An antibody Fv against a pterin pyrophosphokinase

The target is 2-amino-4-hydroxy-6-hydroxymethyldihydropteridine pyrophosphokinase from Verrucomicrobiae, an enzyme of folate biosynthesis.

Target sequence: MTTYLALGSNLGDRLENLREARRRLQRLAQSEIASAALYETDPVDCPAGSPPFLNTVVAFETGLAPLALLRETQQIESDLGRAAREARAVNAPRPVDLDLLVCGDQVQDSAELTLPHPRLHERRFVLAPLRDLAPALVPPTHANPVSILLEICPSPETPPVRIAEQW

Starting Fv: VH: QVQLQESGPGLVKPSETLSLTCSVSGGSIIGRDWTWIRQPPGKGLEWVGYILSSGVANYNPSLKSRITISVAPSKNHFSLELTSMTAADTAVYYCARLPGPDPDDEGYWGQGTLVTVSS VL: DIVMTQSPVSLPVTPGEPASISCNSSQSLLHSDGNNYLDWYLQKPGQSPKLMIYLASKRAFGVPDRFSGSGSGTDFTLKISRVEAEDVGVYYCMQRVRRNVTFGPGTRVDIK

Computed backbone of the complex, before any changes:
Amino acid sequence: MTTYLALGSNLGDRLENLREARRRLQRLAQSEIASAALYETDPVDCPAGSPPFLNTVVAFETGLAPLALLRETQQIESDLGRAAREARAVNAPRPVDLDLLVCGDQVQDSAELTLPHPRLHERRFVLAPLRDLAPALVPPTHANPVSILLEICPSPETPPVRIAEQW
Amino acid sequence: QVQLQESGPGLVKPSETLSLTCSVSGGSIIGRDWTWIRQPPGKGLEWVGYILSSGVANYNPSLKSRITISVAPSKNHFSLELTSMTAADTAVYYCARLPGPDPDDEGYWGQGTLVTVSS
Amino acid sequence: DIVMTQSPVSLPVTPGEPASISCNSSQSLLHSDGNNYLDWYLQKPGQSPKLMIYLASKRAFGVPDRFSGSGSGTDFTLKISRVEAEDVGVYYCMQRVRRNVTFGPGTRVDIK
């Protein structure tokens, strides 16, 4: 099934963190991973002196069930977080966040996993890169394609800025 | 080693616009936030505003209507414009990069440039 | 806006004695990442401000161990265990829990 994941990083070498996460995700994929452009975002609660976030979306085919995929993505986050803490100050943020957005036609509504991602339609930093890969995708339970979801997104936050086409 | 250097006029007439540039050397402007701070003679430090290398900026609310901060990534510079200058704007102006998350990144300040508003 | 206050405004000291400076914020400086985004700067006469303490308690490079920072949330303290003549100047606290930074009004430390 075609799976879409959001990736984010604002710690250390943000670009390398995203590349390493993608390399690890490739082991779960039955296809070459398709990648959106990189976007820069600055959440309202970001401390001064911290790098802003890099955000993107990847897509790939996988045979893993959604919960099994979630556990694998959490393991990747944990492994990269352990390495970063060894190299950095106490209480450093996770070097990468991985969020499941859409897994084929799957609809999940449990404490462990909600699919499509429950905040998908509220997040420009997700919708913009998702539009790069799948502008016509209508997420399960939604009435609009991603291109329209981005256009009508209610978020008041500053729009993400596209900073690189390839990475 | 990253170094920051302010440049611009030391004397500005009342009601005119101050224009300052901060040159960054020994490192890239990309991927960080960059800050302007000022200090009137004999007074405390006042944050003016910041800019990201993407061009996103925010300003001290008390000065917001008069400030523009901009960035020129190709020149590794960022700039401050402050309009409608008065005697109250006489200050030493600093550019700075604040401490980052890395242990070796405790930030950097320029040496500061005095700007006097003459009557 | 997060308002920063400091006390005392002026602190006359005798070399060899301890000194303590307080800084308070109108909002918590404890970020969801577990860090308190409060820094201390010293400005010596005629110089740019110099970072002394960052993230409430971490000593900047080259800062003597007689300097220490403590506190969490809205209340913070800078202590000098044994003041030396080179420690004179104005001490500023600065919050950076958000991109919009604010400074305390400063505490002037002078030799009696």
């Amino acid at each position: 099934m075609t799976t879409y994941l959001a990736l984010g990083s604002n710690l250390g070498d943000r670009l390398e963190n995203l590349r390493e996460a993608r390399r690890r995700l490739q082991r779960l994929a039955q296809s070459e991973i398709a990648s959106a452009a990189l976007y820069e975002t600055d959440p309202v609660d970001c401390p001064a002196g911290s790098p802003p976030f890099l955000n993107t979306v990847v897509a790939f085919e996988t045979g893993l069930a959604p919960l099994a995929l979630l556990r694998e993505t959490q393991q990747i986050e944990s492994d990269l977080g352990r390495a970063a803490r060894e190299a950095r100050a106490v209480n450093a943020p996770r070097p990468v966040d991985l969020d499941l957005l859409v897994c084929g036609d799957q609809v999940q509504d449990s404490a462990e996993l909600t699919l499509p991602h429950p905040r998908l339609h509220e997040r420009r930093f997700v919708l913009a890169p998702l539009r790069d890969l799948a502008p016509a995708l209508v997420p399960p339970t939604h009435a609009n394609p991603v291109s329209i979801l981005l256009e009508i997104c209610p978020s008041p936050e500053t729009p993400p800025v596209r900073i690189a086409e390839q990475w | 080693q990253v170094q920051l250097q302010e440049s611009g006029p030391g004397l500005v007439k009342p009601s005119e616009t101050l224009s300052l540039t901060c040159s960054v050397s020994g490192g890239s402007i990309i991927g960080r936030d960059w800050t302007w701070i000022r200090q009137p003679p004999g007074k405390g430090l006042e944050w003016v505003g910041y800019i990201l290398s993407s061009g996103v900026a925010n300003y001290n609310p008390s000065l917001k209507s008069r400030i523009t901060i901009s960035v020129a990534p190709s020149k590794n510079h960022f700039s401050l414009e402050l309009t409608s200058m008065t005697a109250a704007d006489t200050a030493v102006y600093y550019c700075a990069r604040l401490p980052g998350p890395d242990p070796d990144d405790e930030g950097y300040w320029g040496q500061g440039t005095l700007v006097t508003v003459s009557s | 806006d997060i308002v920063m206050t400091q006390s005392p405004v002026s602190l006359p000291v005798t070399p060899g004695e301890p000194a303590s400076i307080s800084c308070n914020s109108s909002q918590s400086l404890l970020h969801s990442d577990g860090n308190n985004y409060l820094d201390w700067y010293l400005q010596k006469p005629g110089q740019s401000p110099k970072l002394m303490i960052y993230l409430a308690s971490k000593r900047a490079f080259g800062v003597p161990d007689r300097f220490s920072g403590s506190g969490s949330g809205t209340d913070f303290t800078l202590k000098i265990s044994r003041v030396e003549a080179e420690d004179v100047g104005v001490y500023y606290c600065m919050q950076r829990v958000r991109r919009n930074v604010t400074f305390g009004p400063g505490t002037r430390v002078d030799i009696k």

The site centres on a proline-rich loop running from Asp42 to Pro52, beside strands bearing Glu40 and Val161. Antibody residues carry H: for the heavy chain or L: for the light, numbered sequentially along each chain, while target residues have no prefix. No binding is measured here: all structures and outcomes are computed. Each mutant is made from the baseline, the best design so far, and compared with it.

The first mutant is H:Leu52Ser + L:Arg98Val. The leucine in CDR-H2 rests against Asp42 and Pro52, while the arginine in CDR-L3 touches Asp45 and shares a backbone hydrogen bond with Ala48. In the prediction, the pair seems to hurt binding badly. No reliable pose emerges. Serine may be too small to cover Pro52, though the valine could also be responsible.

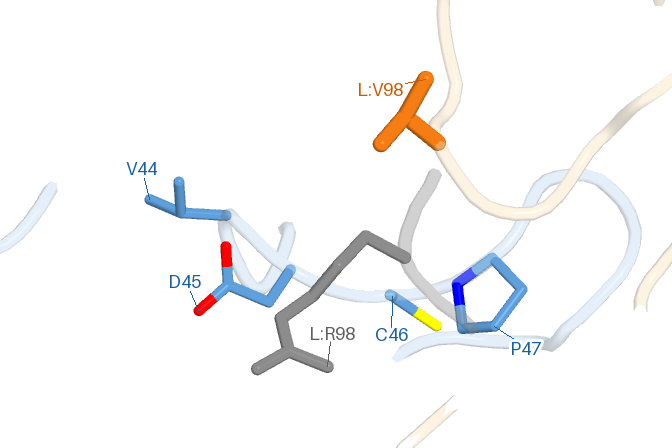
L:Arg98Val beside target Val44 to Pro47, with the old side chain gray, the new one orange and the target's residues blue. Only one of the repeated predictions is pictured each time, with dashes for its possible hydrogen bonds; some don't hold up in repeat predictions, and the text doesn't count them.

H:Arg32Lys + L:Asp33Gly alters a CDR-H1 arginine that hydrogen-bonds to the Gly49 backbone and a CDR-L1 aspartate that grazes Asn91. The predicted change in binding is a large decrease, with no dependable pose. Lysine keeps the charge but not arginine's bonding geometry, and glycine may loosen CDR-L1.

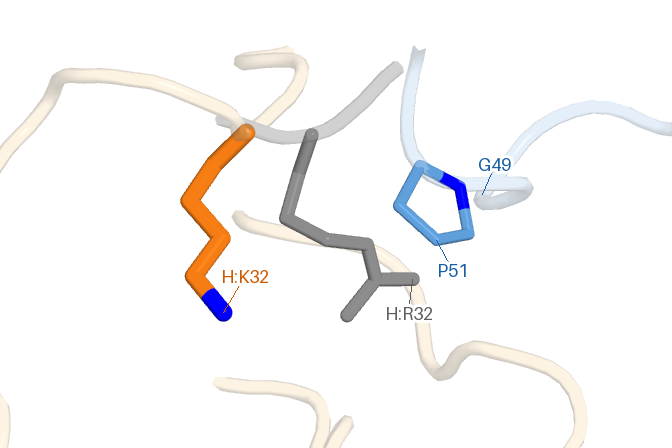
H:Arg32Lys near target Gly49 and Pro51.

In H:Pro103Glu + L:His31Lys + L:Arg96Gly, the proline has no lasting contact, the histidine bonds to the Asp45 backbone and lies against Pro47, and the arginine packs on Ala48 and bonds to its backbone. This mutant is predicted to perform worse than the baseline. Glutamate reaches Ala89, lysine retains the histidine's contacts, and glycine keeps only the backbone bond to Ala48. Packing against Pro51, Asp45 and Asp42 is lost elsewhere, which may outweigh new bonds to Arg14 and Glu40.

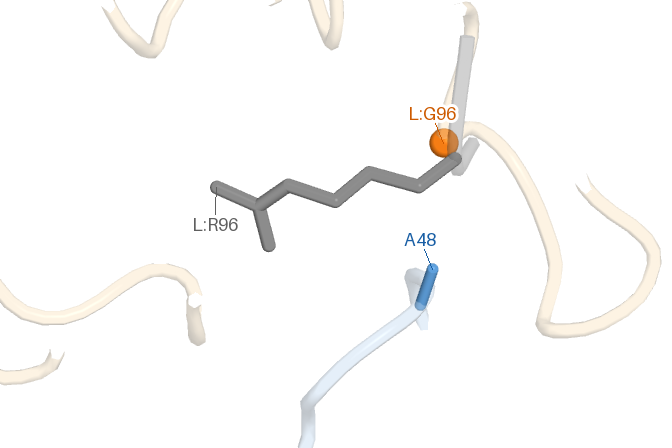
L:Arg96Gly at target Ala48, with the old binder laid onto the new pose.

Next comes H:Asp33Glu + L:Asp33Glu + L:Arg99Tyr. H:Asp33 bonds to the Gly49 backbone, and L:Asp33 brushes Asn91. L:Arg99 forms a salt bridge with Asp42 and bonds to the backbone at Cys46, Pro47 and Ser50. The model estimates that binding is greatly diminished, and it cannot place the Fv reliably. Tyrosine lacks both the charge and the multiple hydrogen-bond donors of arginine, making it a likely cause.

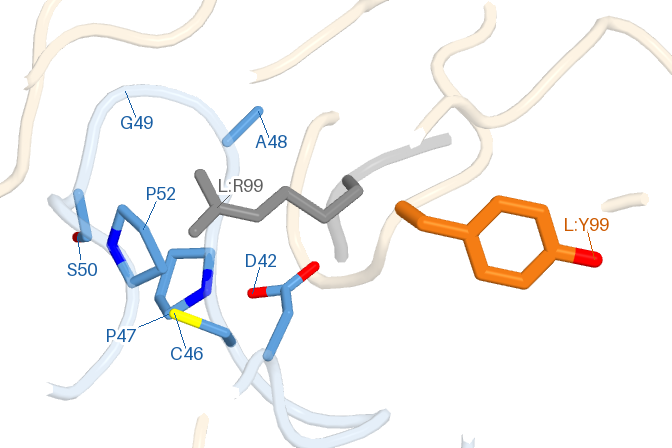
L:Arg99Tyr laid onto the earlier pose, among target Asp42, Cys46 to Ser50 and Pro52.

H:Leu52Ile + L:Asp33Asn + L:Arg99Gly revisits the leucine over Asp42 and Pro52, the aspartate near Asn91 and the arginine that bridges to Asp42. The mutant is predicted to reduce affinity sharply, and its pose is unresolved. Glycine removes the side chain that ties Asp42 to the loop backbone, and isoleucine's branching may fit poorly too.

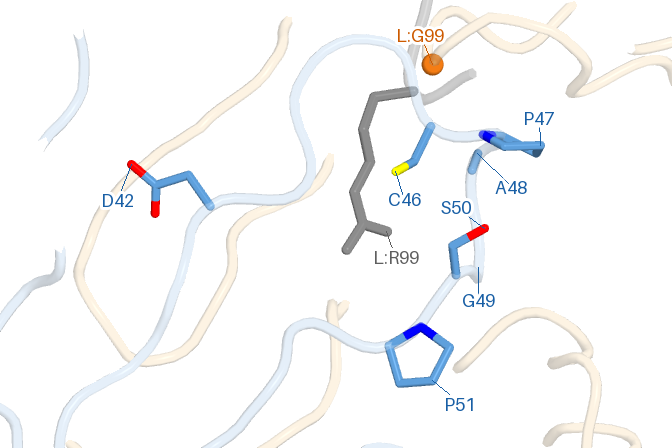
L:Arg99Gly with target Asp42 and Cys46 to Pro51.

L:His31Tyr + L:Asn35Tyr replaces the histidine that meets Asp45 and Pro47, together with an asparagine at the fringe of Asn91. The modelled swaps seem to hurt binding. L:Tyr31 preserves the histidine's contacts and adds Cys46, whereas L:Tyr35 finds no stable partner. L:Arg99 loses its bond to Pro47, but the heavy chain gains bonds to Arg14 and Glu40, so the contacts do not clearly explain the decline.

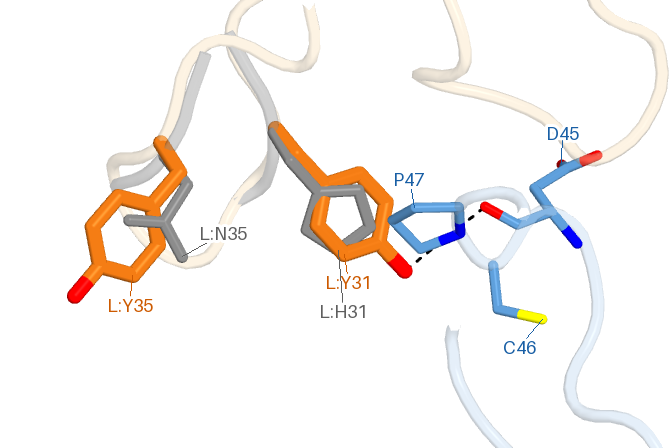
L:His31Tyr and L:Asn35Tyr near target Asp45 to Pro47, with the old binder laid onto the new pose.

H:Arg32Lys + H:Leu52Ile + H:Ser54Trp changes the arginine at Gly49, the leucine at Asp42 and Pro52, and a serine that bonds to Glu40 and touches Val161. A large decrease in binding is predicted, and no credible complex forms. Tryptophan probably crowds the serine's niche, but both companion swaps have already appeared in mutants that fared as poorly.

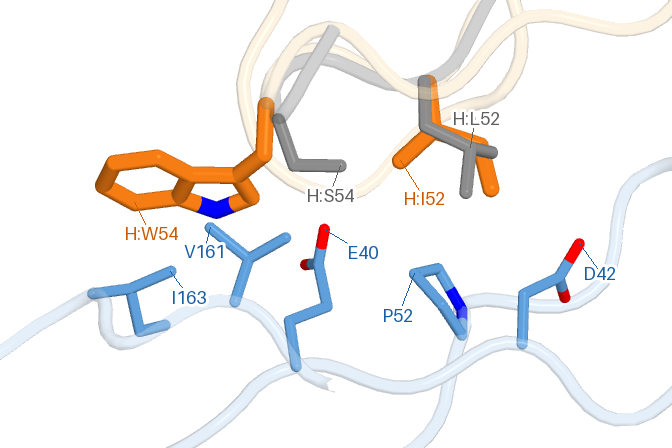
H:Ser54Trp and H:Leu52Ile laid onto the earlier pose, near target Glu40, Asp42, Pro52 and Val161.

H:Arg32Trp + H:Val56Lys + L:Arg96Gly replaces the arginines at Gly49 and Ala48 and a CDR-H2 valine that skims Thr158. The mutant is predicted to outperform the baseline and takes its place, carrying all three swaps forward. Tryptophan packs on Pro51, lysine makes a salt bridge with Asp42, and glycine retains the backbone bond to Ala48. Aromatic rings suit proline, and lysine complements this acidic patch. Since L:Arg96Gly also occurs in a weaker mutant, the heavy-chain swaps are the likelier contributors.

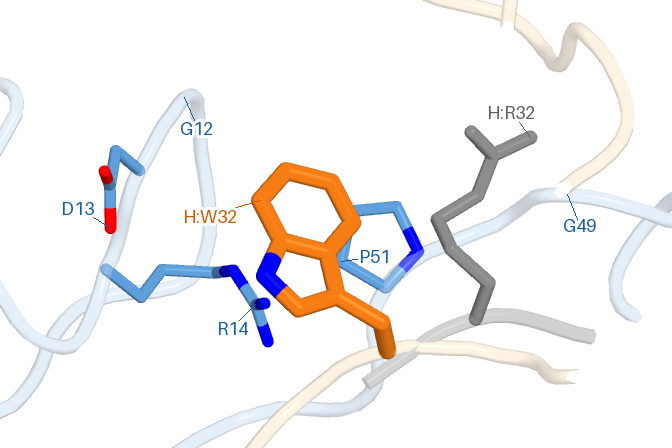
H:Arg32Trp among target Gly12 to Arg14, Gly49 and Pro51.

In H:Asp33Tyr + H:Pro101Leu + L:Val97Ala, the aspartate bonds to Gly49, the CDR-H3 proline rests on Ser50, and the valine lies just within reach of Asp45 to Pro47. The model estimates diminished binding. Tyrosine touches Gly49 without a hydrogen bond, leucine and alanine make only glancing contact, and L:Arg99 releases Ser50. Added bulk beside the loop may disturb the arginine's hold.

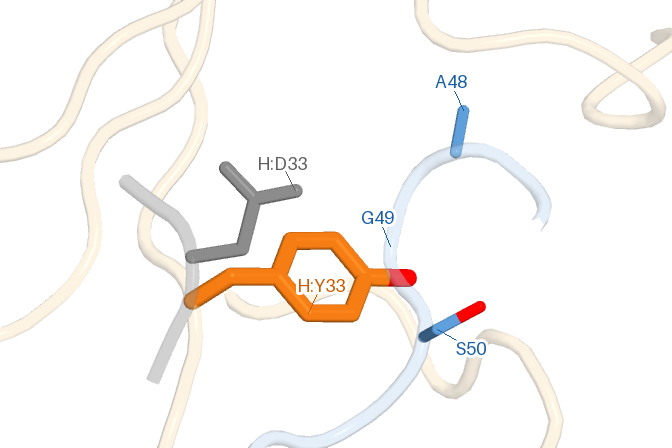
H:Asp33Tyr beside target Ala48, Gly49 and Ser50.

H:Gly31Ala + H:Ser53Arg + L:Arg98Asn changes a glycine whose backbone bonds to Arg14, a serine against Ile163, and the arginine at Ala48, which now also forms a salt bridge with Asp45. Affinity is predicted to fall steeply relative to the baseline. With no trustworthy pose, the cause stays open. One possibility is that CDR-H1 needs glycine's small size or backbone freedom.

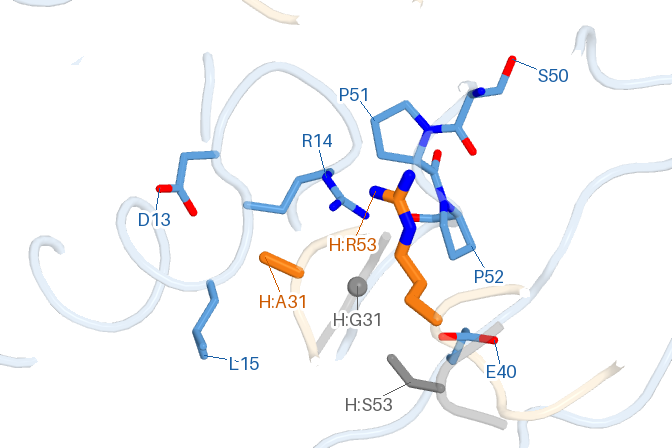
H:Ser53Arg and H:Gly31Ala laid onto the earlier pose, near target Asp13 to Leu15, Glu40 and Ser50 to Pro52.

H:Ile30Asp + H:Ser54Ala + H:Lys56Tyr alters the isoleucine against Leu15, the serine at Glu40 and Val161, and the lysine paired with Asp42. In the prediction this seems to hurt binding severely, leaving no convincing pose. Each swap removes a chemical match: a nonpolar contact, a hydroxyl for Glu40 and a positive charge for Asp42. Any of these losses could matter.

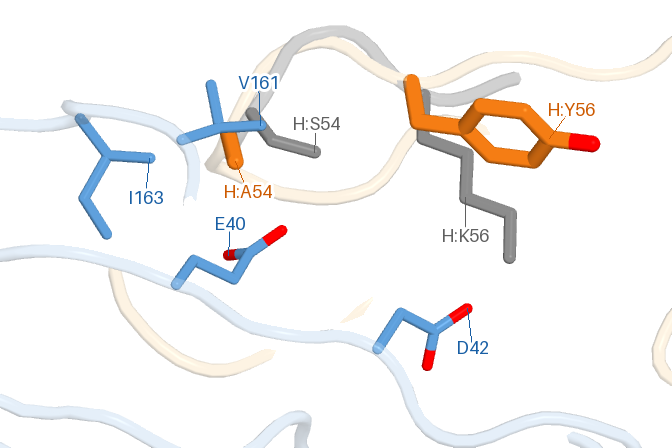
H:Ser54Ala and H:Lys56Tyr laid onto the earlier pose, near target Glu40, Asp42, Val161 and Ile163.

H:Asp104Tyr + L:Tyr37Phe pairs a CDR-H3 aspartate hovering near Arg88 to Val90 with a tyrosine lying on Pro47. The predicted change in binding is essentially none, and the baseline stays. The new tyrosine packs against Arg88 and Val90, while phenylalanine keeps the Pro47 contact. The ring at L:37 thus appears to matter more than its hydroxyl.

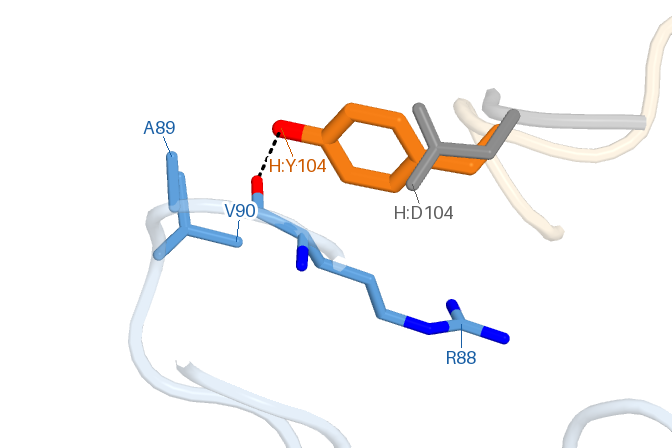
H:Asp104Tyr beside target Arg88, Ala89 and Val90.

H:Asp33Glu + H:Ser53Gly + H:Asp104Thr changes the residues that bond to Gly49, touch Ile163 and graze Arg88, respectively. The mutant is predicted to perform on par with the baseline and is not kept. Glutamate still bonds to Gly49, glycine largely gives up Ile163, and threonine bonds to Arg88, while L:Arg98 loses its bond to Ala48. Gains and losses may cancel. The tolerance of H:Asp33Glu here suggests that the light-chain swaps caused its earlier poor showing.

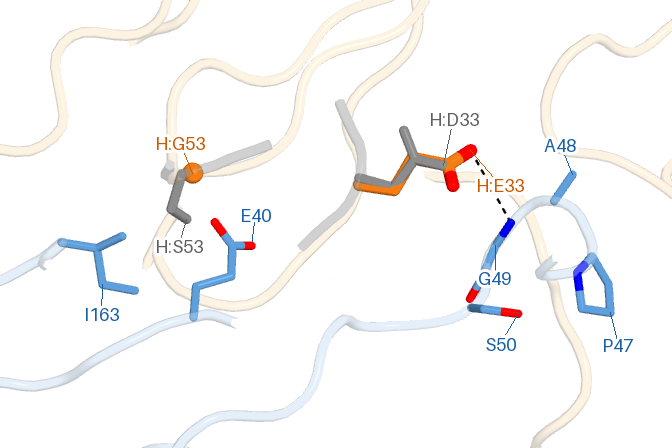
H:Asp33Glu and H:Ser53Gly near target Glu40, Pro47 to Ser50 and Ile163.

H:Asp33Phe + L:Arg99Lys replaces the aspartate at Gly49 and the arginine that holds Asp42, Cys46 and Ser50. By the model's estimate, binding is diminished. Phenylalanine spreads over Ala48 to Ser50, but lysine only brushes Cys46 and Ala48, with no salt bridge. Charge alone seems insufficient at L:99, although the ring at H:33 may share responsibility.

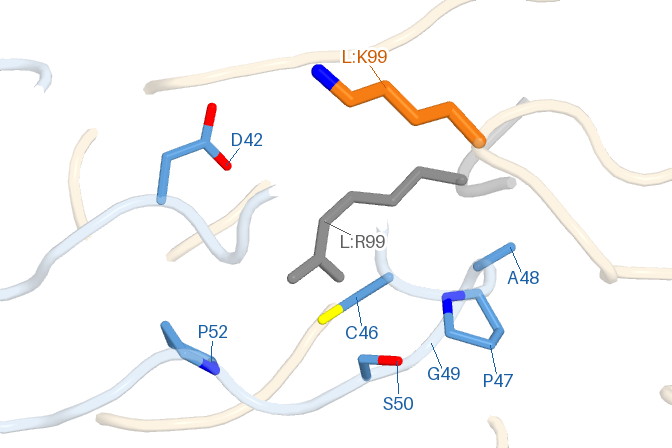
L:Arg99Lys among target Asp42, Cys46 to Ser50 and Pro52.

H:Asp33Ser + L:Arg98Gln changes that same aspartate at Gly49 and the arginine that engages Asp45 and Ala48. The pair is predicted to enhance affinity and becomes the baseline. Serine only grazes Ser50 and Pro52, and glutamine keeps just the backbone bond to Ala48. Elsewhere, H:Leu52 regains Pro52, and H:Asp105 forms a salt bridge with Arg14 and touches Pro51, as H:Gly31 lets go of Arg14. Both swaps shed direct contacts, so the benefit may come from how the surrounding loops settle.

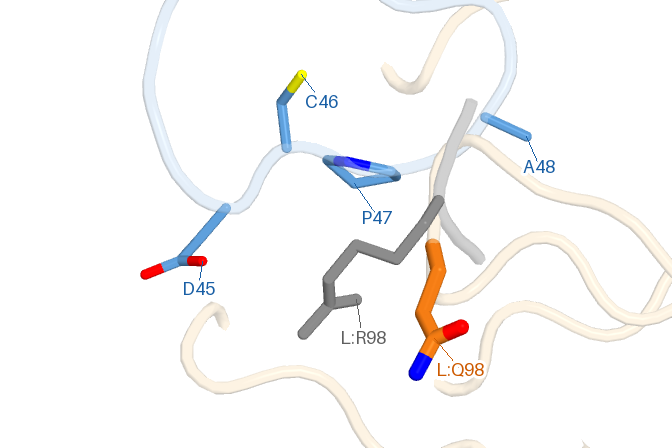
L:Arg98Gln beside target Asp45 to Ala48.

In H:Tyr50Phe + H:Ser53Arg + L:Val101Pro, the tyrosine has no persistent contact, the serine now bonds to Glu40, and the valine just reaches Ala48. The modelled swaps seem to help binding, and all three enter the baseline. Arginine lies along Ile163 and bonds to its backbone, proline packs on Ala48, and phenylalanine stays clear of the target. H:Ile30 gains Leu54, though L:Arg99 releases Ser50. Arginine's reach plausibly helps, but its earlier poor showing means that companion swaps or the altered baseline matter too.

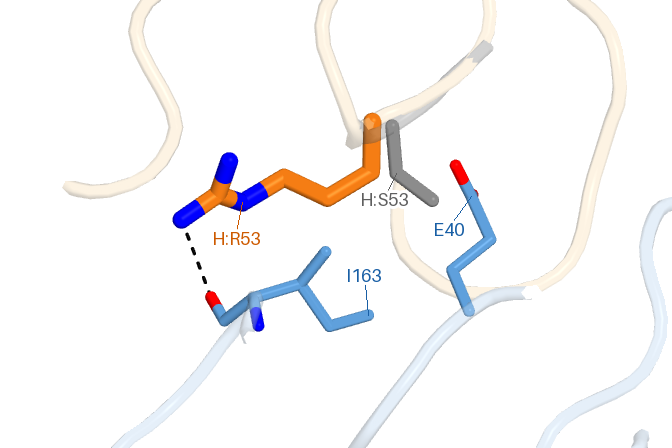
H:Ser53Arg with target Glu40 and Ile163.

H:Ile30Ser + H:Gly31Asp + H:Arg53Lys alters the isoleucine among Leu15, Leu54 and Ile163, the glycine near Arg14 and Pro51, and the arginine on Ile163. The predicted change is a large decrease in binding, with no reliable pose. Serine probably leaves the hydrophobic patch uncovered, though the other swaps cannot be excluded.

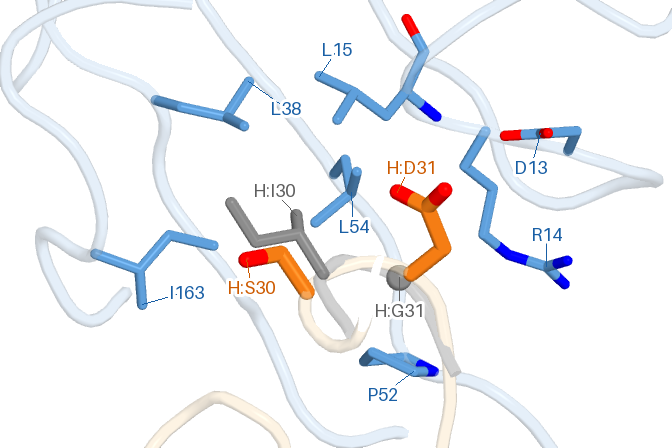
H:Ile30Ser and H:Gly31Asp laid onto the earlier pose, near target Arg14, Leu15, Leu54 and Ile163.

The best design overall carries H:Arg32Trp + H:Asp33Ser + H:Tyr50Phe + H:Ser53Arg + H:Val56Lys + L:Arg96Gly + L:Arg98Gln + L:Val101Pro. It is predicted to bind far better than the starting Fv, through a confidently modelled interface.

Final Fv: VH: QVQLQESGPGLVKPSETLSLTCSVSGGSIIGWSWTWIRQPPGKGLEWVGFILRSGKANYNPSLKSRITISVAPSKNHFSLELTSMTAADTAVYYCARLPGPDPDDEGYWGQGTLVTVSS VL: DIVMTQSPVSLPVTPGEPASISCNSSQSLLHSDGNNYLDWYLQKPGQSPKLMIYLASKRAFGVPDRFSGSGSGTDFTLKISRVEAEDVGVYYCMQGVQRNPTFGPGTRVDIK

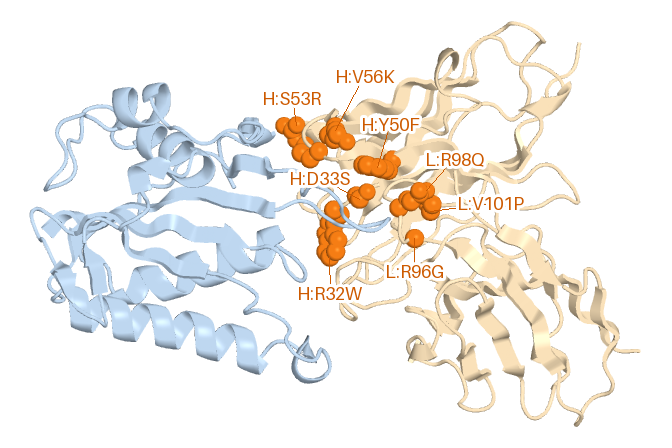
The final complex, with the target pale blue, the binder pale orange and side chains that differ from the start as orange spheres.

Because swaps always come in groups, preferences at single positions are inferences. The predictions favor positive charge around Asp42, from arginine at L:99 and lysine at H:56, and a small hydroxyl at H:54 for Glu40. They favor shape-matched cover for the loop's prolines: histidine at L:31 and an aromatic ring at L:37 on Pro47, tryptophan at H:32 on Pro51, and leucine at H:52 on Pro52. Ala48 is held by backbone bonds from L:96 and L:98 and by proline at L:101, with no need for arginine there.

At the edges, the predictions favor isoleucine at H:30 against Leu15, Leu54 and Ile163, with glycine beside it, and arginine at H:53 along Ile163. H:Asp105 pairs with Arg14, while H:104, facing Arg88, tolerates varied side chains. The swaps to avoid, on the same computed evidence, are polar residues at H:30, aromatic bulk at H:33, and replacements of L:Arg99, H:Leu52, H:Ser54, H:Gly31 or the peripheral L:Asp33, even conservative ones.